# Side-chain swaps in a minibinder against a HEPN domain-containing protein

The target was a HEPN domain-containing protein, possibly a single domain of it.

Target sequence: MKRQHFLRKLYREGKIQIVEPSLQIQEAYRKKSESYLTSAKILLENKRLEETVSMAYYSMYYMVLALLFKTGIKCENHSGAMMLLEHLYGLDNCRIVAAKKDRIDKQYYVDFAITAEEVHDSIEEAEAFCADLYDFMERLHQGDISRLREEAVRLLDGPDE

Its site was almost entirely helical. It combined hydrophobic residues (I42, L43, M55), several tyrosines (Y36, Y58, Y61, Y62, Y108), polar residues such as S35, S39 and Q107, and the charges of K32, E50, E51, R103 and the loop residue R48. The binder was a 64-residue minibinder that met this surface with two helices.

Starting binder: QNAKEFFIIMFKLLFEAYKEARKKIIEYAKKNGLSKSELQEKFDIADDAFQDALDMVQDGYFNQ

Predicted structure:
């Protein structure tokens, strides 16, 4: 399925919605992202390696949702959010895509050897991603938000080819 | 300190429940011949439920 078709499918299904931009909701999701990073560090200290990898991923995901809500986009699909990051905002999504894959691989293969060092690196990567994304969203002005919302309509509300 | 131990126990229990739900989804998908798209939709539902539960545990721990 082409990326435009998938995003448009999600939009038709109501899993992506254009809503009122909200700094309040953006801040709430930013705080959730920080909570997941804090949880990851607590879990790592207590040798819960598989849980820690999931928390690092969720911190990245919630920061993406914070960006979406700052620009008035609600998305209830993980892959959709990652595609929006690339196709709407023009941001590289490779780090969060890799983190999602690592979450699945490390959870699915229980006998797969995971080290505390590898998991600590996962936290550092999530922190770097979240910091970069926060810096990006803090530089968005009202004109940028208006432009992005117009582009979102063209991206989401168009005919399938 | 007891709150931290409870937090860790709850995360462990929720993670185990999530892994079990994923296992059952895989078994269901094999039995019923689900497409890749259908399988992913069921995983998304399980992921959403897991995230909601984790949010509640974190709210209880960090926000009191």
């Amino acid at each position: 399925m082409k990326r435009q078709h998938f995003l448009r499918k999600l939009y038709r299904e109501g899993k992506i919605q254009i809503v009122e931009p909200s700094l309040q909701i953006q801040e709430a999701y930013r705080k959730k992202s920080e909570s997941y990073l804090t949880s990851a560090k607590i879990l790592l200290e207590n040798k819960r390696l598989e849980e820690t990898v999931s928390m690092a991923y969720y911190s990245m995901y919630y920061m993406v949702l914070a960006l979406l809500f700052k620009t008035g986009i609600k998305c209830e699909n993980h892959s959709g959010a990652m595609m929006l990051l690339e196709h709407l905002y023009g941001l590289d999504n490779c780090r969060i895509v890799a983190a999602k894959k690592d979450r699945i691989d490390k959870q699915y293969y229980v006998d797969f050897a995971i080290t505390a060092e590898e998991v600590h690196d996962s936290i550092e990567e999530a922190e770097a991603f979240c910091a970069d994304l926060y810096d990006f969203m803090e530089r968005l002005h009202q004109g940028d938000i208006s432009r992005l919302r117009e582009e979102a309509v063209r991206l989401l509300d168009g005919p399938d080819e | 300190q007891n709150a931290k131990e409870f937090f860790i126990i709850m995360f462990k229990l929720l993670f185990e429940a999530y892994k079990e739900a994923r296992k059952k989804i895989i078994e269901y998908a094999k039995k019923n011949g689900l497409s890749k798209s259908e399988l992913q939709e069921k995983f998304d539902i399980a992921d959403d439920a897991f995230q909601d539960a984790l949010d509640m545990v974190q709210d209880g721990y960090f926000n009191q």

All binding outcomes came from predicted interfaces, and the structures too were computed rather than measured. Each candidate was made from the best design so far, called the reference, and compared with it. Swaps always name binder residues.

## F15R

F15R was predicted to be tolerated. Like the phenylalanine, the arginine in helix 1 packed against target E50 and E51. It added a salt bridge to E50 but sat near the target's positive R48, and binder K19 lost its own bridge to E50. These changes may have cancelled out, and the reference stayed.

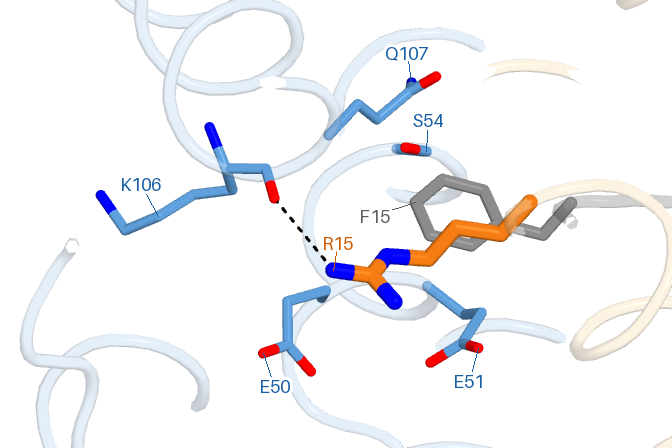
F15R beside target E50, E51 and Q107, with the old side chain gray, the new one orange and target residues blue. Dashes in these pictures mark polar contacts in a single prediction; the text counts only contacts that most of the models share.

## Q58F

With Q58F, the modelled interface deteriorated sharply. The helix 2 glutamine had packed on target S35 and Y36 and hydrogen-bonded to Y36 and S39. The candidate had no reliable bound model, so the cause was uncertain, but a rigid aromatic ring may have been too bulky here.

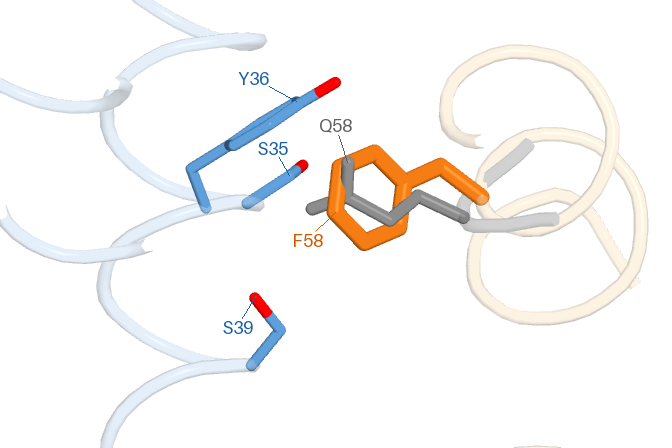
Q58F with target S35, Y36 and S39.

## D48Y, Q51W and F62L

Together, D48Y, Q51W and F62L underperformed in silico. In helix 2, the new tyrosine reached the backbone of target E76 and N77. The tryptophan spread across target Y36, Y58, Y61, Y62 and L65, giving up the glutamine's hydrogen bond to H78. The leucine only grazed the target where phenylalanine had covered S35, T38 and I42. Added contacts did not ensure a gain, and no single swap could be blamed.

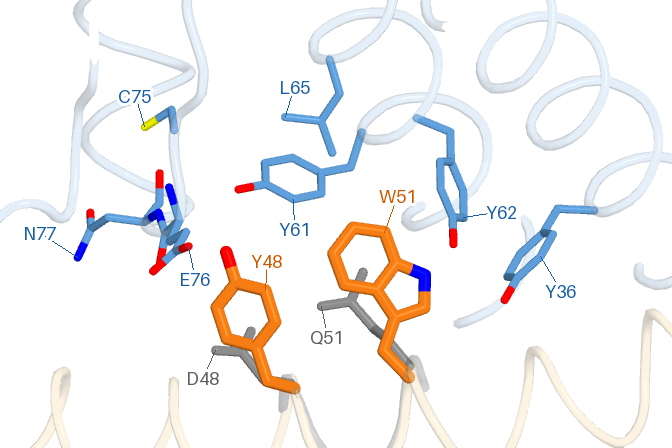
Q51W and D48Y with target Y36, Y61, Y62, L65, E76 and N77.

## K12N

K12N scored below the reference in the prediction. The helix 1 lysine had packed against target R48 despite their like charges. Asparagine removed that charge, yet gave no dependable placement of the binder. Its poor helix propensity was one possible cause.

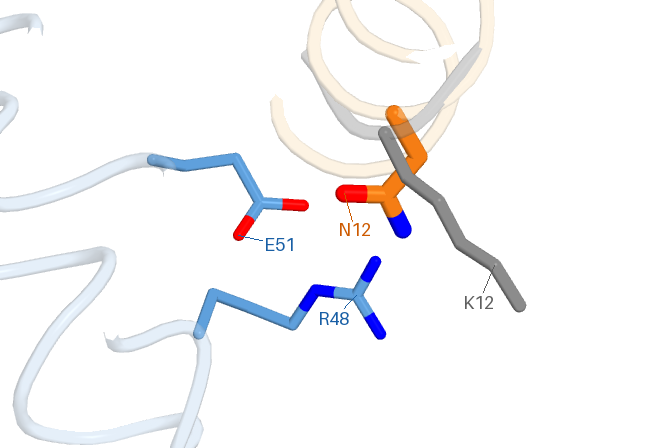
K12N with target R48 and E51.

## Y18M

Y18M left the modelled interface about level. The helix 1 tyrosine had hydrogen-bonded to target R103, whereas methionine merely brushed Q107 and Y108. Binder F15 meanwhile shifted from target E50 toward S54 and M55. The bond to R103 appeared dispensable, but the swap was not kept.

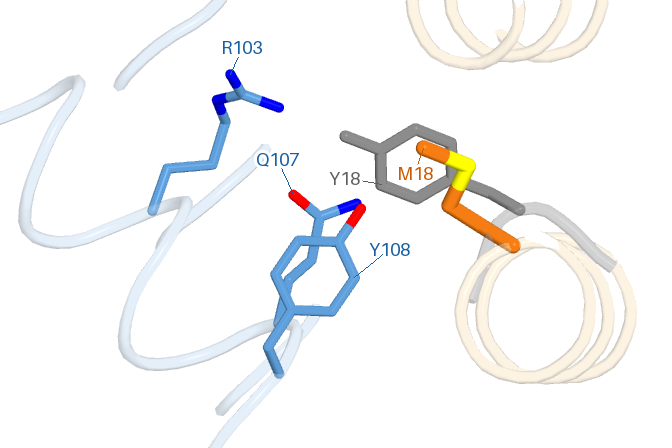
Y18M with target R103, Q107 and Y108.

## F7Q

F7Q was predicted to be damaging. The helix 1 phenylalanine had rested on target S39 and I42, and glutamine made no lasting contact. New hydrogen bonds from helix 2 to target S35 and Y36 did not compensate, suggesting that the surface by I42 preferred a nonpolar partner.

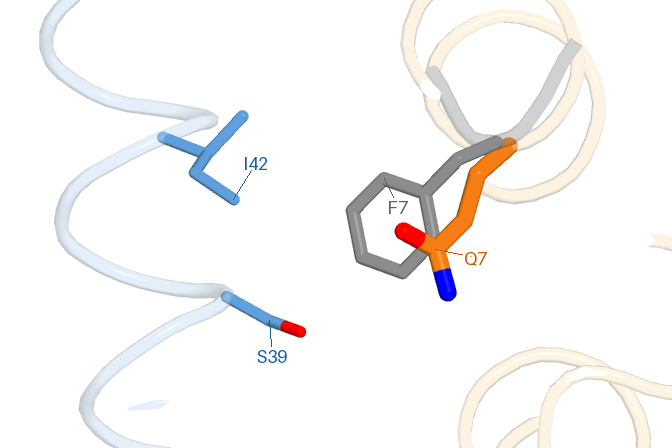
F7Q with target S39 and I42.

## F11L, F15I and Y18F

The candidate carrying F11L, F15I and Y18F underperformed in silico. These helix 1 positions had packed on target S39, L43 and M55, packed on E50, E51 and Q107, and hydrogen-bonded to R103, respectively. Shrinking two rings and removing a hydroxyl may have weakened this face, but without a trustworthy model the effects could not be separated.

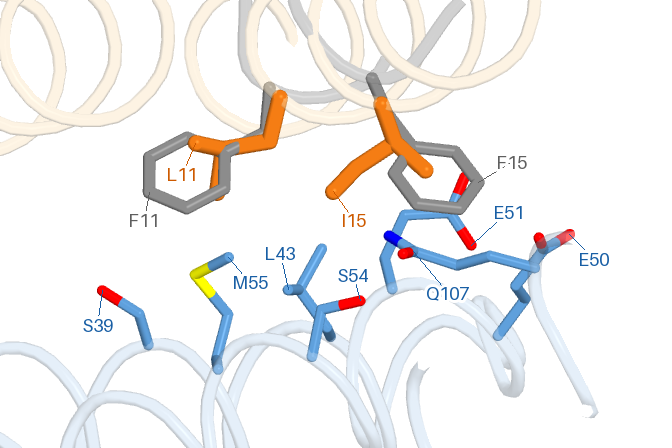
F15I and F11L with target L43, E50, E51, M55 and Q107.

## I8P

I8P scored far below the reference in the prediction. Isoleucine had packed on target I42 and N46, and the proline candidate found no convincing binding position. Proline lacks the backbone NH that a helix needs, so it probably distorted helix 1.

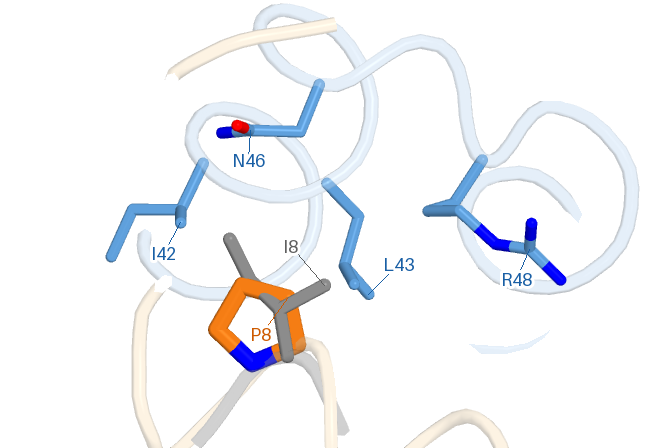
I8P, laid onto the earlier design's pose, with target I42, L43, N46 and R48.

## F7L

F7L outperformed the reference in silico and replaced it. Leucine touched target S39 and I42 more lightly than phenylalanine had. Elsewhere, binder R22 gained packing on target Y108, and binder D55 and Q58 gained backbone hydrogen bonds with target Y36 and S35. A smaller side chain that stayed nonpolar may have let the helices settle better. Similar bonds had appeared with F7Q, so they alone did not explain the gain.

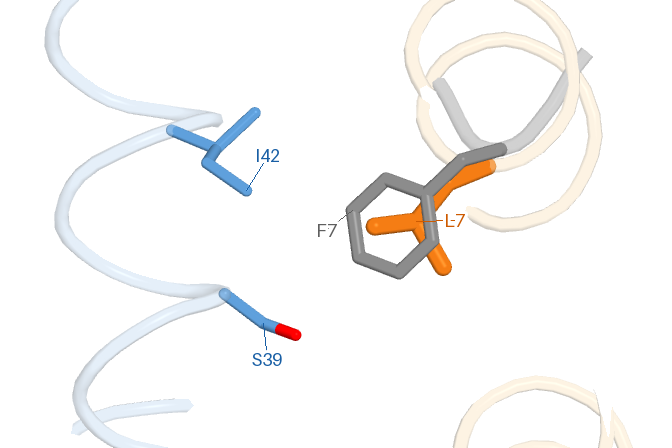
F7L with target S39 and I42.

## R22F

R22F was predicted to be severely damaging. The helix 1 arginine had both packed on and hydrogen-bonded to target Y108, and phenylalanine kept only the packing. Losing a bond and a charge may have mattered, though the contacts hardly accounted for so large a drop.

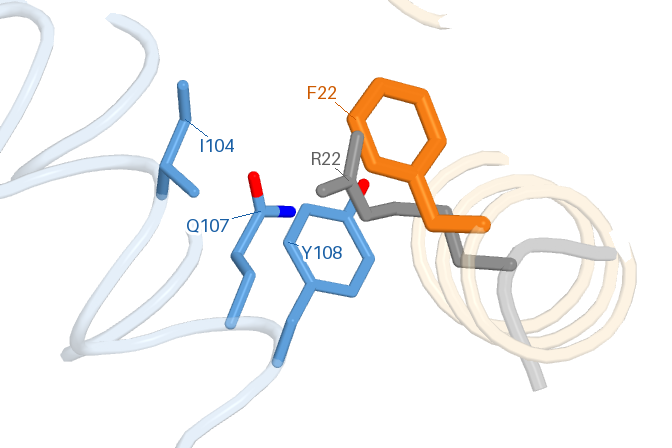
R22F with target I104, Q107 and Y108.

## Y18H, F50A and Q58G

The modelled interface deteriorated with Y18H, F50A and Q58G. Histidine hydrogen-bonded to target Q107 in place of the tyrosine's bond to R103. Alanine lost a faint contact with target Y58, and glycine lost all the glutamine's contacts with S35, Y36 and S39. Binder D55 also lost its salt bridge to target K32. Glycine may have loosened helix 2, but its share was unknown.

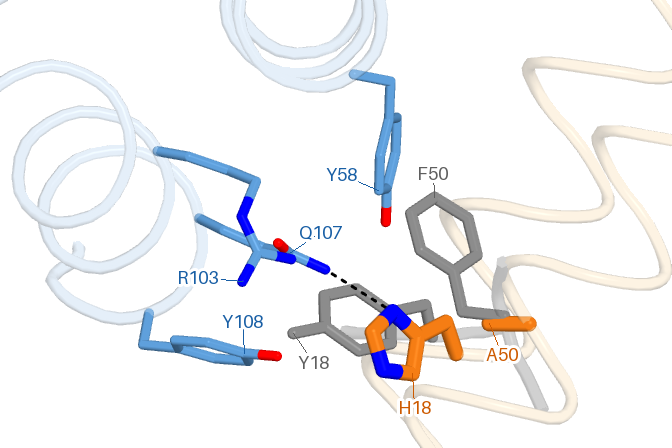
Y18H and F50A with target Y58, R103, Q107 and Y108.

## K12T, L54V and Q58L

K12T, L54V and Q58L together underperformed by a wide margin in silico. Threonine still packed on target R48. Valine in helix 2 kept target Y36 and M55 but no longer reached Y58, while the new leucine lay against S35 and Y36 without the glutamine's hydrogen bonds. Binder D59 lost its salt bridge to target K32. These losses clustered on helix 2, without singling out one swap.

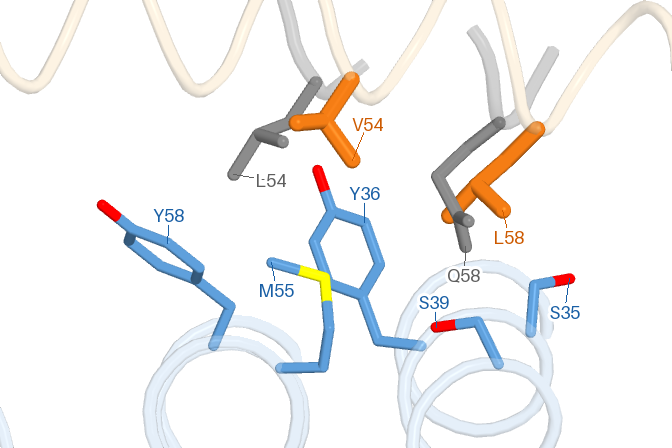
Q58L and L54V with target S35, Y36, S39, M55 and Y58.

## L7Y, Y18W and F43I

The combination of L7Y, Y18W and F43I was predicted to be damaging. The new tyrosine hydrogen-bonded to target S39, tryptophan packed on R103 instead of bonding to it, and isoleucine in helix 2 lost a light touch on Y108. Renewed bulk at binder position 7 would fit the F7L result, although it was not tested alone here.

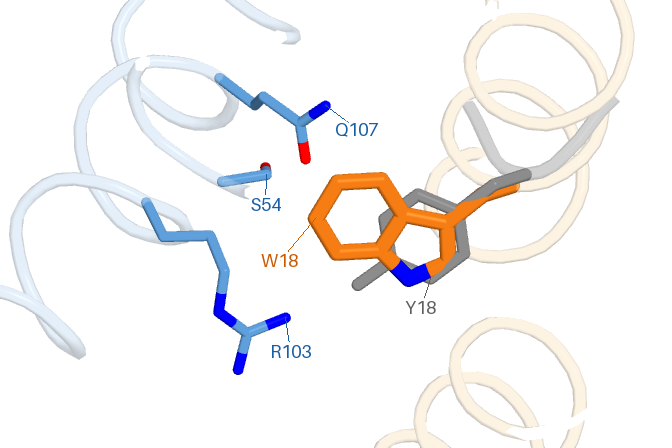
Y18W with target S54, R103 and Q107.

## K4F, F15N and R22L

With K4F, F15N and R22L, the computed interface scored below the reference. Phenylalanine in helix 1 extended the lysine's packing on target I42 to N46. Asparagine hydrogen-bonded to target E50 and Q107 but stopped packing on E50, and leucine left Y108 for Q107. Binder I8 lost target I42. The new polar bonds evidently did not offset the combined cost.

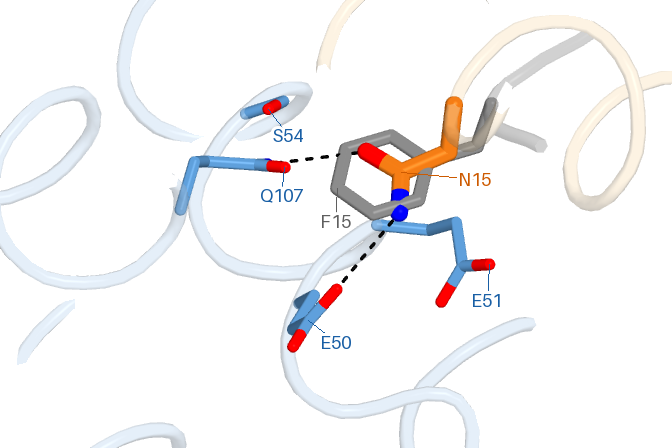
F15N with target E50, E51, S54 and Q107.

## I8V, F15Y and Q58I

The modelled interface improved with I8V, F15Y and Q58I, and all three entered the reference. Valine kept target N46 and exchanged I42 for L43, while binder L7 now packed on I42. Tyrosine retained the ring's packing on target E50 and E51, reached Q107 and added a hydrogen bond to E50, a natural role for a hydroxyl beside a carboxylate. Isoleucine packed on target S35 and Y36, showing that the glutamine's hydrogen bonds were not essential in this setting. The credit belonged to the set.

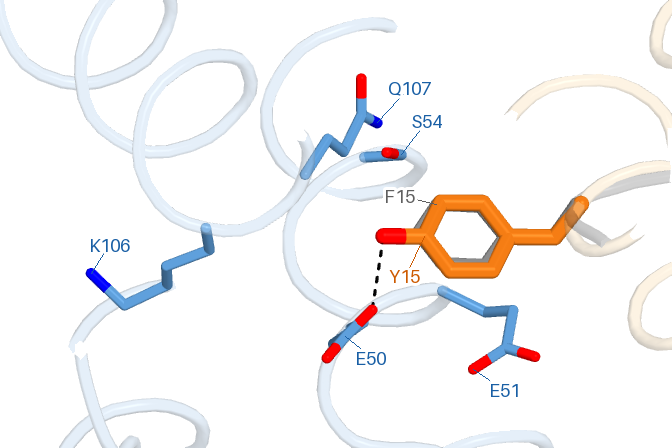
F15Y with target E50, E51, S54, K106 and Q107.

## L54S

L54S was predicted to be advantageous and was carried forward. Leucine had packed on target Y36, M55 and Y58, whereas serine touched only Y36. Binder F50 gained contact with target M55, and binder L7 with S39. The smaller residue may have made room for that repacking. Valine had not visibly helped here, but it came with two other swaps on an earlier reference.

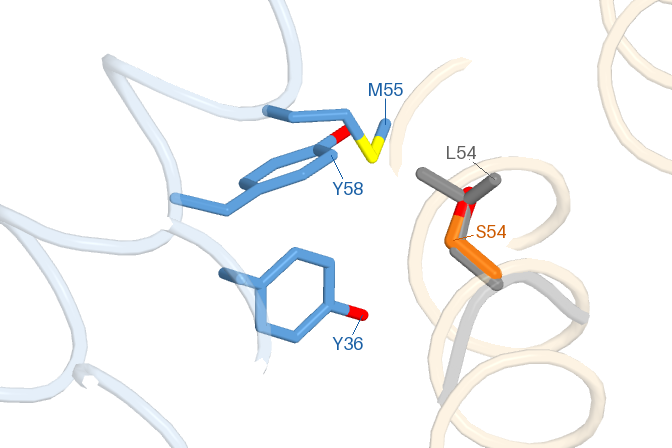
L54S with target Y36, M55 and Y58.

## K12T

On its own, K12T scored level with the reference in the prediction and was not kept. Threonine preserved the packing on target R48 and replaced the like-charge pairing with a hydrogen bond, while binder V8 moved from target R48 to L43. As with asparagine, removing the charge brought no gain, so the repulsion probably cost little.

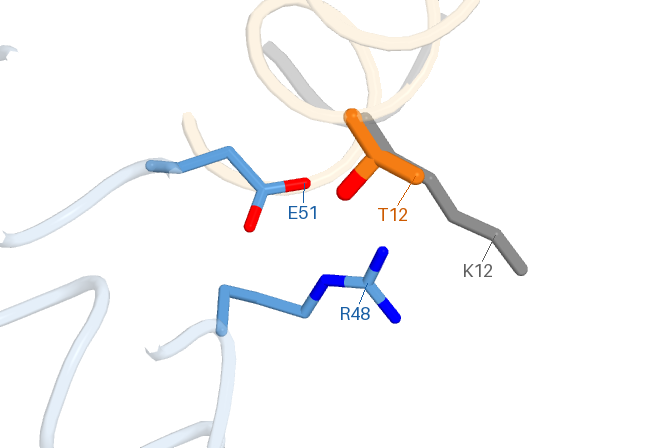
K12T with target R48 and E51.

## D59E

D59E was predicted to be tolerated, and the reference stood. The helix 2 aspartate had formed a salt bridge with target K32, but the longer glutamate held no steady contact. That bridge seemed expendable, perhaps because binder D55 also paired with K32.

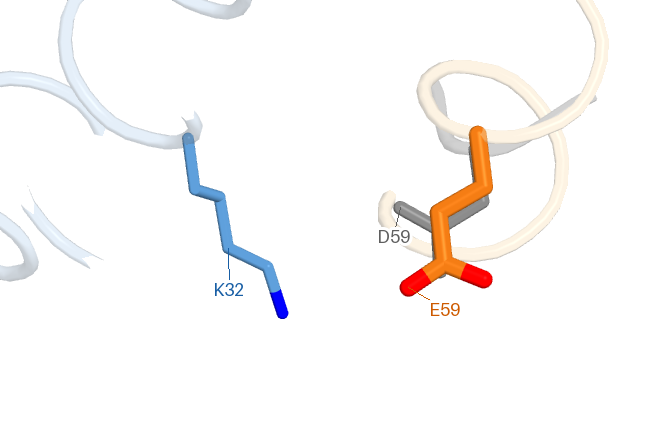
D59E with target K32.

## A53S

A53S underperformed heavily in silico. Neither residue at this helix 2 position had a stable contact with the target. Even so, binder Y15 and Q51 lost hydrogen bonds to target E50 and Y62, and binder I58 lost its packing on S35. The effect was presumably indirect, with the more polar, less helix-favoring serine disturbing the binder's own structure.

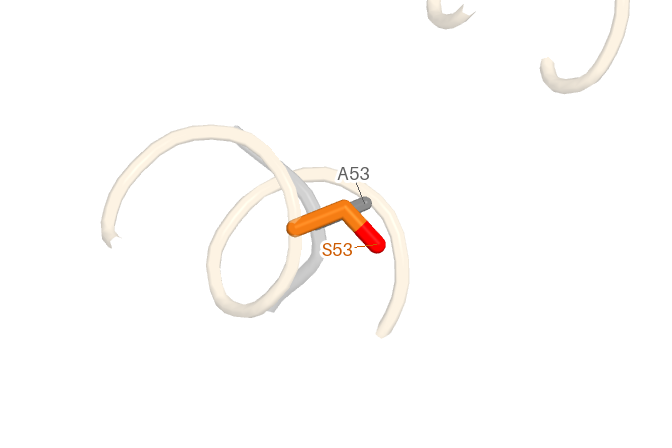
A53S, with no target residue close enough to be drawn.

## The final design

The best design carried F7L, I8V, F15Y, L54S and Q58I. It far outperformed the starting binder in silico, with a confidently predicted interface.

Final binder: QNAKEFLVIMFKLLYEAYKEARKKIIEYAKKNGLSKSELQEKFDIADDAFQDASDMVIDGYFNQ

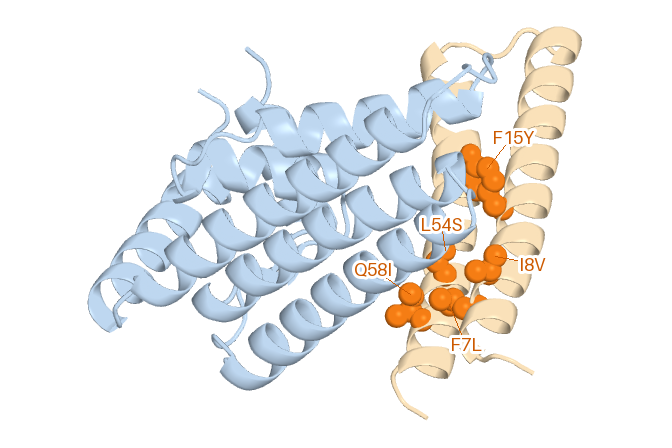
The final complex, with the target pale blue, the binder pale orange and side chains that differ from the start as orange spheres.

## What the predictions favored

On helix 1, the predictions favored compact nonpolar residues at binder positions 7 and 8, with leucine on target S39 and I42 and valine beside N46. Binder F11 covered target L43 and M55. Position 15 suited a long or aromatic side chain able to pack on target E50 and E51 and bond to E50, while positions 12 and 18 each accepted a substitute.

On helix 2, they favored a small serine at position 54, with binder F50 covering target M55 and Y58. Isoleucine at 58, accepted as part of a set, lay on target S35 and Y36. Binder Q51 and D55 supplied polar partners for target K32, Y36, Y62 and H78, and binder F62 covered S35 and T38.

The predictions disfavored proline at binder position 8, glutamine at 7, asparagine at 12, phenylalanine at 22 or 58, and serine at 53, even though that position lay off the interface. Overall, they favored intact helices and well-fitted side chains over added bulk or extra hydrogen bonds for their own sake.